# Fitting a helical minibinder to an acidic, aromatic surface

This site on a DUF2947 domain-containing protein from Gammaproteobacteria posed a mixed chemical problem. Aromatic rings, which favor burial, lay beside carboxylates, which are costly to remove from water. Every outcome below is a prediction drawn from a modeled interface, and the structures too were computed rather than measured.

Target sequence: MSQYRSLADSGKEWVFRREEPFVSAEDRAAILLMTEPAGANIWRDYVSDAFLYPDLFSSDMWVKTGKTGEGDWESAWESDEPNLPAEVSAHCEQWGSDTKVYFCCHADFVIETTWGVFSRNWKAFLFLDSDAVLVGRKKKQALQFCENGKVALLMRG

Starting minibinder: MSEEVREEIKERLINVGQEFGDFGKFLKQTVEESFKKYEAIGIEDDEDLLEAIRKLIRRIARLIKGFDKDQLKVLKQILEQAEAAAQ

Folding the sequences together gives this model.
Amino acid sequence: MSQYRSLADSGKEWVFRREEPFVSAEDRAAILLMTEPAGANIWRDYVSDAFLYPDLFSSDMWVKTGKTGEGDWESAWESDEPNLPAEVSAHCEQWGSDTKVYFCCHADFVIETTWGVFSRNWKAFLFLDSDAVLVGRKKKQALQFCENGKVALLMRG
Amino acid sequence: MSEEVREEIKERLINVGQEFGDFGKFLKQTVEESFKKYEAIGIEDDEDLLEAIRKLIRRIARLIKGFDKDQLKVLKQILEQAEAAAQ
């Protein structure tokens, strides 16, 4: 039973096939859209069992109370700088390039990849959705990218 | 904000990208999914809906800069329509 569904059928594959920003064929093969049930399990286990969208997060849930810092992603995203903001890379410095990560747009839309693939292609991911929670598999660090151009540096409880 | 104005704003946002092929299809899907989300989470207050539309317009403006900066003026006009309708 597959945990993954077609990214092309979702209408989102085009985001990772643009000439700019370029995503290599090898990296595209590692960008895996989860089925709705599999993604919902990740969302429930890592993000919330109560809120289905980031828009609904209450002030007392862990994403709000677990914030340990903040970065600015929008300036780098709009520039020729290829790297994530330094604060983000530092926050996740214990993650290896093969660390599995989940880019969680909402409860029914979760993409599994690796930290290396996300880091190289973060501008394409944020083109797809700039209001998402990124979590590492079996890791306490997390990130919330926000539409206002800020990224919250988080620790899961 | 009336249902008629809400649907007009949605249609205007979809039309911003209609001439850009695959980008236009992505943008249309993004707008449609956003309005479905607003219904699913039960946004009933005009101020909450206006804030959600501001957030969507900010995202569209960011994306469309790489394709057609002239559409930024259209986005501003749509935002002004939404603000007026929420009063």

The 87-residue binder met the target through helices 2 and 3. Each design was made from, and compared with, the best so far, called the parent. Mutations came in groups, so explanations involving any single one are inferences.

## The acidic patch and its rim

The first design combined F23L and Q29K in helix 2 with R59T in helix 3, and the predicted verdict was strongly destabilizing for binding. R59 had hydrogen-bonded to the target backbone at F127 and L128, whereas threonine made no lasting contact. L23 kept target W14 but lost F127, and K29 only grazed target S10 and its neighbors.

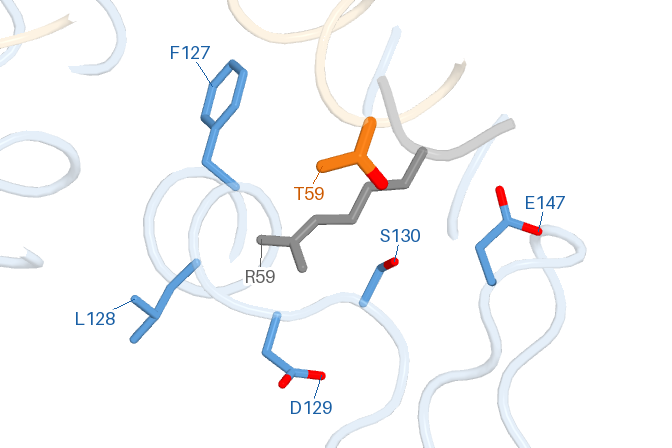
R59T near target F127, L128 and E147, with the old side chain gray, the new one orange and target residues blue. The close-ups each come from a single predicted structure, whose polar contacts are dashed; a bond that most other predictions lack is treated as absent in the text.

The computed outcome of D22Y, Q29D and K55N was a large loss of binding. The binder could not be placed reliably, leaving its new contacts unknown. Its K55 had formed salt bridges with target D55 and D131, which neutral asparagine could not replace.

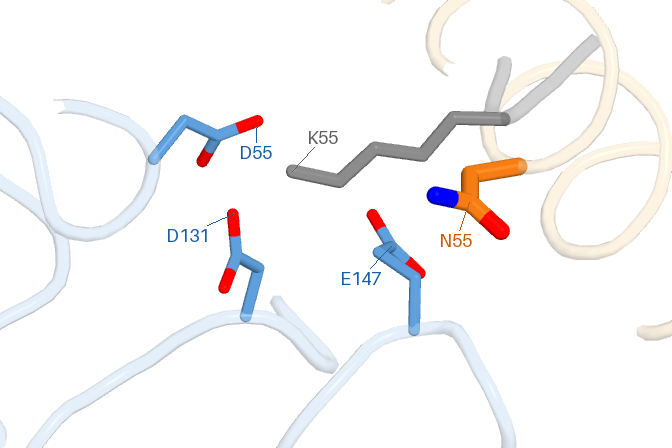
K55N beside target D55, D131 and E147.

With Q29Y, K55R and R62K, the prediction was a worse binder. R62 had lain against target W73 and W77 while bonding to E74, S130 and E147. Lysine kept only the E74 salt bridge, plausibly because it lacks arginine's flat, donor-rich guanidinium group. R55 paired with target E147 in place of D55 and D131, and Y29 rested against target S10 and G11.

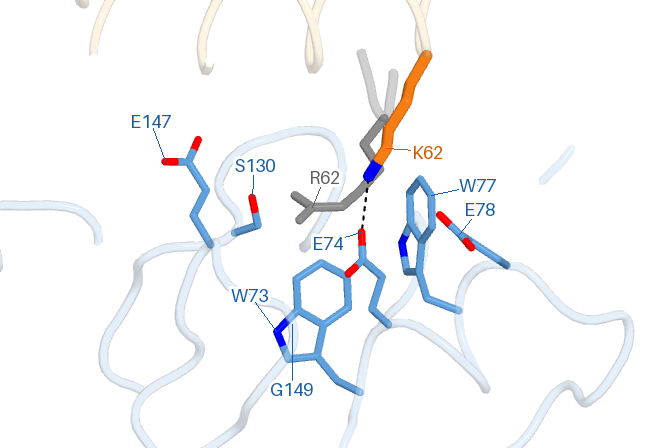
R62K among target W73, E74, W77, S130 and E147.

## The aromatic patch

Put simply, R62Y with L63W was predicted to make the binder stick far less tightly. Y62 touched target W77 and F127 but lost the arginine's polar bonds, and W63 retained only F127. The binder shifted, perhaps to accommodate the rings, and its F23 and F26 came away from target F127.

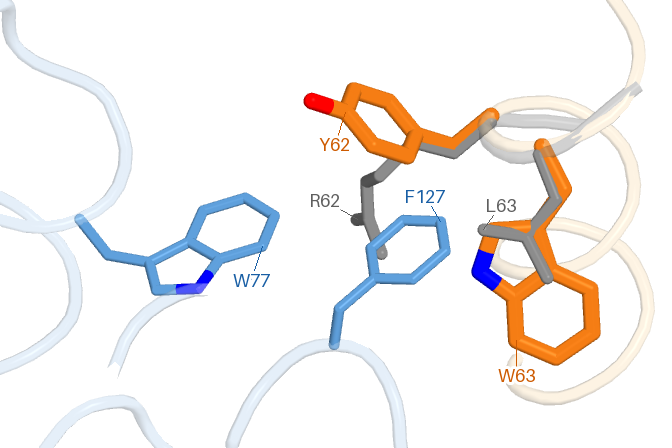
R62Y and L63W near target W77 and F127, with the old binder laid onto the new pose.

For F26M with R59V, the computed verdict was strongly destabilizing for binding. F26 had nestled among target K12, W14, V15, F127 and L128. No dependable binding arrangement emerged, but flexible methionine may have filled that space poorly, and valine's side chain could not supply R59's hydrogen bonds.

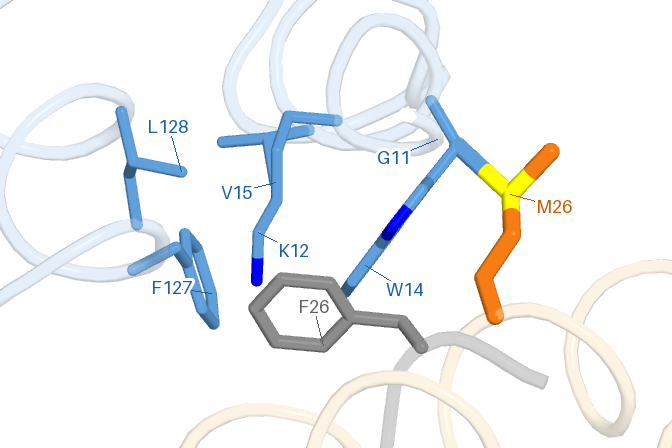
F26M among target K12, W14, V15, F127 and L128.

## The flanks and the aromatic contacts between them

The predicted outcome of K37A in helix 2 and G66L in helix 3 was a gain in binding, and this design became the parent. A37 still touched target Y53 but gave up the salt bridge to D55. L66 reached target W77 and E78, where glycine had made no regular contact, so added burial may have outweighed the lost charge pair. Elsewhere, binder R12 paired with target E19, and binder E19 with target R18.

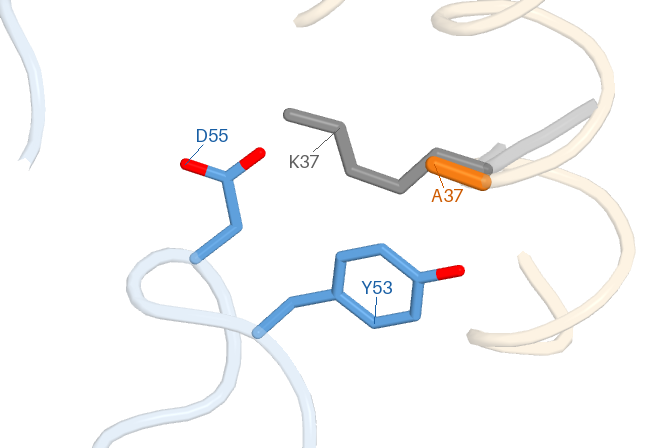
K37A beside target Y53 and D55.

F23L with K65G was modeled as a worse binder. This time L23 preserved the contacts with target W14 and F127, but G65 lost the salt bridge to target E78, and the new pairings with target R18 and E19 disappeared. Glycine may also have loosened helix 3.

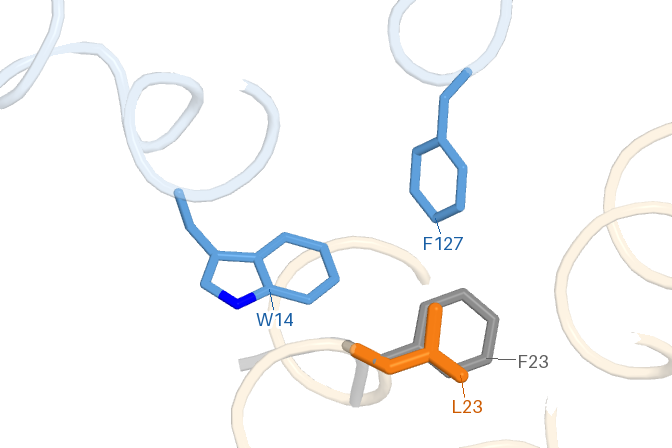
F23L beside target W14 and F127.

Together, F26Q, F67D and K73R were expected to make the binder hold far less tightly. In the parent, F67 touched target W14, R18 and F127, while K73 in helix 4 paired with target E20. The new complex was too uncertain to read, but replacing phenylalanines with polar groups probably left the aromatic patch poorly covered.

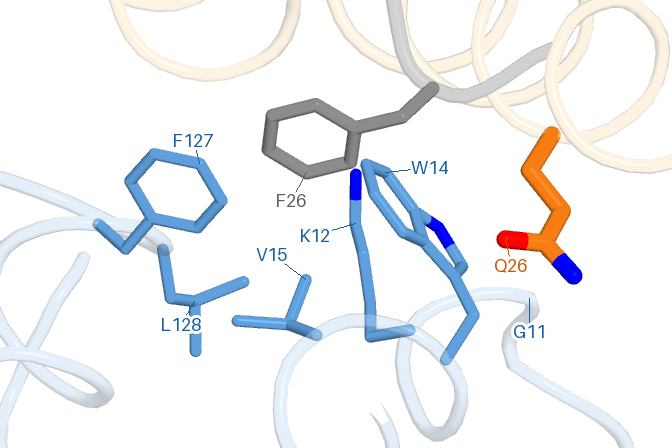
F26Q among target K12, W14, V15, F127 and L128.

For A37Q, D48I and A52L, the predicted verdict was stabilizing for binding, and all three were carried forward. Q37 stayed against target Y53, and L52 in helix 3 newly reached target D55. I48 made no persistent target contact, so contacts did not explain any part it played. Binder R58, R62 and L63 regained interactions with target E147, S130 and W77, respectively, although the pairings with target R18 and E19 were lost.

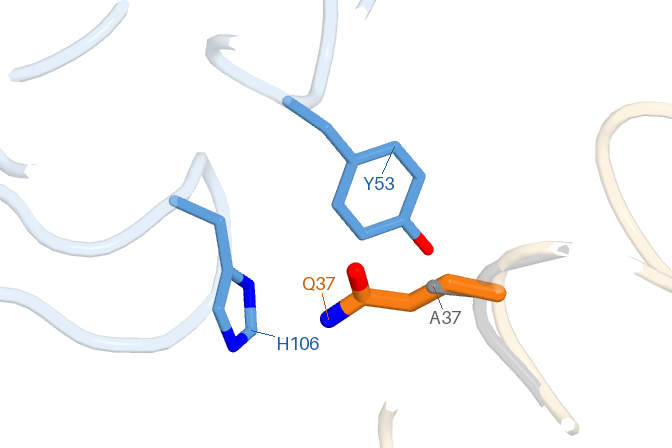
A37Q near target Y53 and H106.

## Where the rings meet the acidic patch

The computed outcome of R58K and L63A was a large loss of binding. K58 preserved the salt bridge to target E74 but lost the hydrogen bonds to the backbone of E147 and N148. A63 still touched target F127 but no longer reached W77. Keeping one position positive and the other nonpolar was apparently not enough.

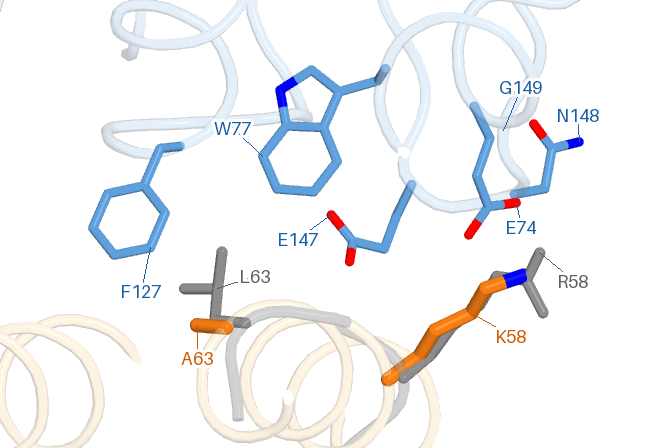
R58K and L63A near target E74, W77, F127, E147 and N148.

With F26W, R58Y and F67D, the prediction was a much worse binder. No trustworthy placement was found. Tryptophan may have crowded the space F26 occupied, tyrosine could not reproduce R58's salt bridge, and aspartate put a charge where F67 had met target F127.

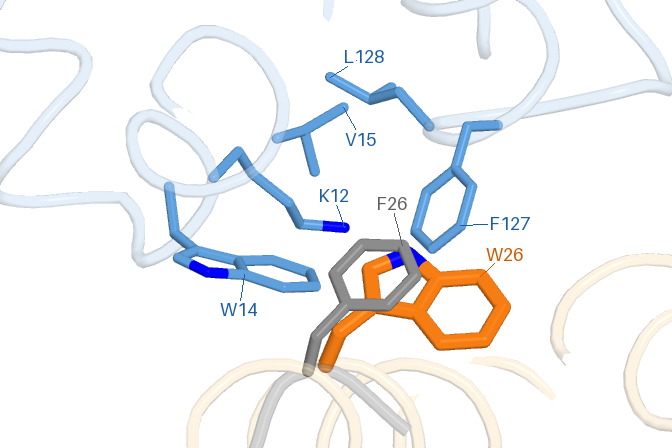
F26W near target K12, W14 and F127, with the variant laid onto the parent's pose.

In plain terms, Q29N, R62L and L66Y were predicted to weaken the binder's grip greatly. The bound geometry was unresolved, but leucine's side chain could not make R62's polar bonds to target E74, S130 and E147. Q29's hydrogen bond to target S10 and L66's fit against target W77 and F127 were also at risk.

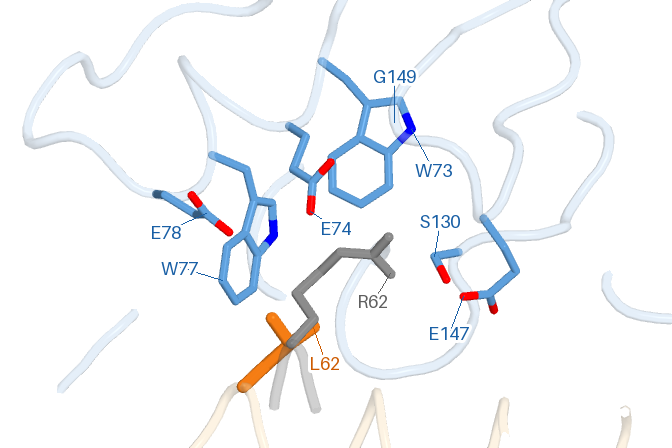
R62L among target W73, E74, W77, S130 and E147.

## Around target D55, D129 and D131

For S34K and I41F, both in helix 2, the modeled verdict was stabilizing for binding, and this design became the parent. K34 formed a salt bridge with target D55, where serine had made no sustained contact. F41 covered target Y53, D55 and L56, whereas isoleucine had touched only L56 in the outgoing parent. Charge pairing and broader burial may both have helped. Binder R59 also exchanged its bond to the target L128 backbone for interactions with D129 and S130.

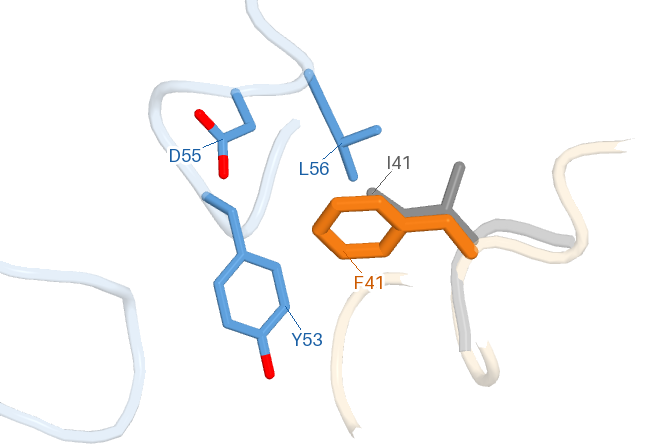
I41F beside target Y53, D55 and L56.

The predicted outcome of K34A, R59K and L66D was a steep loss of binding. A34 gave up the bridge to target D55. K59 still paired with target D129 but lost the E147 salt bridge and the S130 hydrogen bond. D66 left target F127 for a salt bridge with R18, which apparently did not compensate.

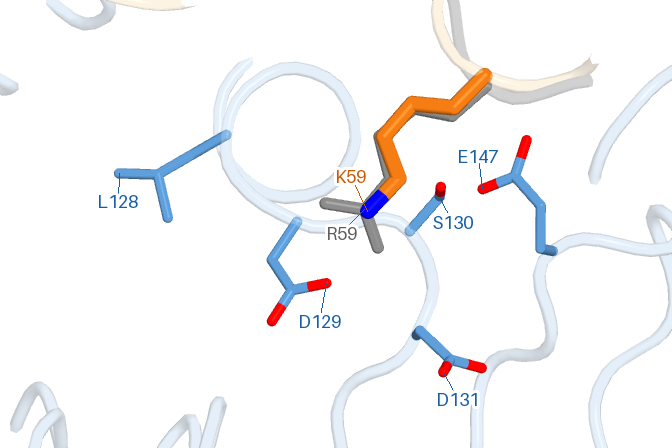
R59K near target D129, S130, D131 and E147.

D22N, E33D and R59E were modeled as giving a far poorer binder. E59 put negative charge close to target D131 and E147, suggesting repulsion, and binder R62 lost its own salt bridge to E147. The shorter D33 no longer reached target K12, while N22 stayed against target W14.

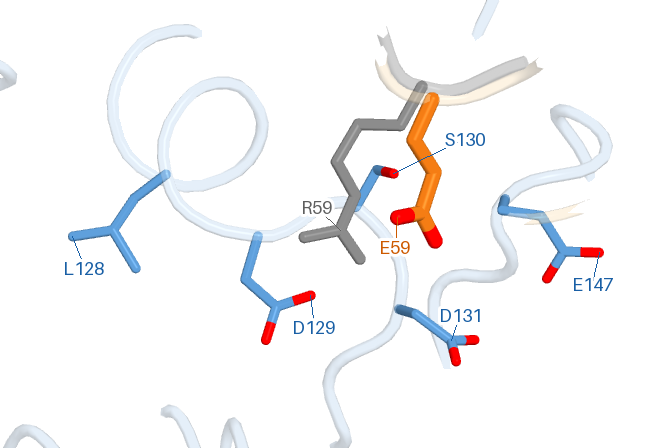
R59E near target D129, S130, D131 and E147.

Put simply, K55Y with L66F was expected to make the binder stick much less tightly. Y55 still touched target E147 but lost the salt bridges to D55 and D131. F66 spread over target R18, E20 and F127, yet binder F26 lost contact with F127, so the larger ring may have disturbed its neighbors.

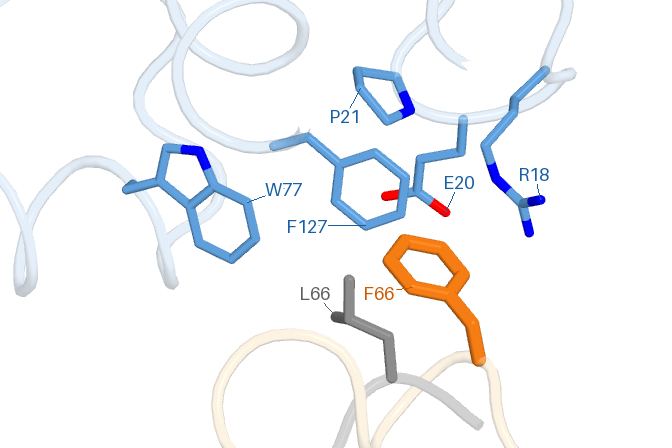
L66F near target R18, E20, W77 and F127.

## The whole interface

The best design carried S34K, K37Q (by way of alanine), I41F, D48I, A52L and G66L. It was predicted to bind far better than the starting design, and its interface was modeled with confidence.

Final sequence: MSEEVREEIKERLINVGQEFGDFGKFLKQTVEEKFKQYEAFGIEDDEILLELIRKLIRRIARLIKLFDKDQLKVLKQILEQAEAAAQ

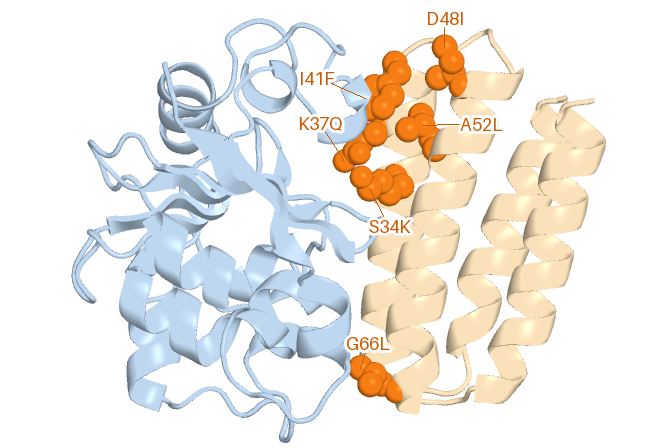
The final complex, with the target pale blue, the binder pale orange and side chains that differ from the start as orange spheres.

The predictions favored a positive helix 3 facing the target's acidic patch, with lysine at binder position 55 and arginines at 58, 59 and 62. The arginines combined salt bridges with hydrogen bonds, and every design that replaced one fared worse, even with lysine, although other mutations always came along. Over target W14, W77 and F127, the favored binder offered phenylalanines at 23, 26 and 67 and leucines at 63 and 66.

Predicted gains came from keeping that center and building at its edges. Besides L66, the binder acquired a positive K34, a neutral Q37, an aromatic F41 and a nonpolar L52 around target Y53 and D55, while its E33 and K65 stayed paired with target K12 and E78. The predictions argued against removing or reversing the central positive charges, putting polar groups in place of the residues covering the rings, shortening side chains that reached a partner, and adding bulkier rings to the center.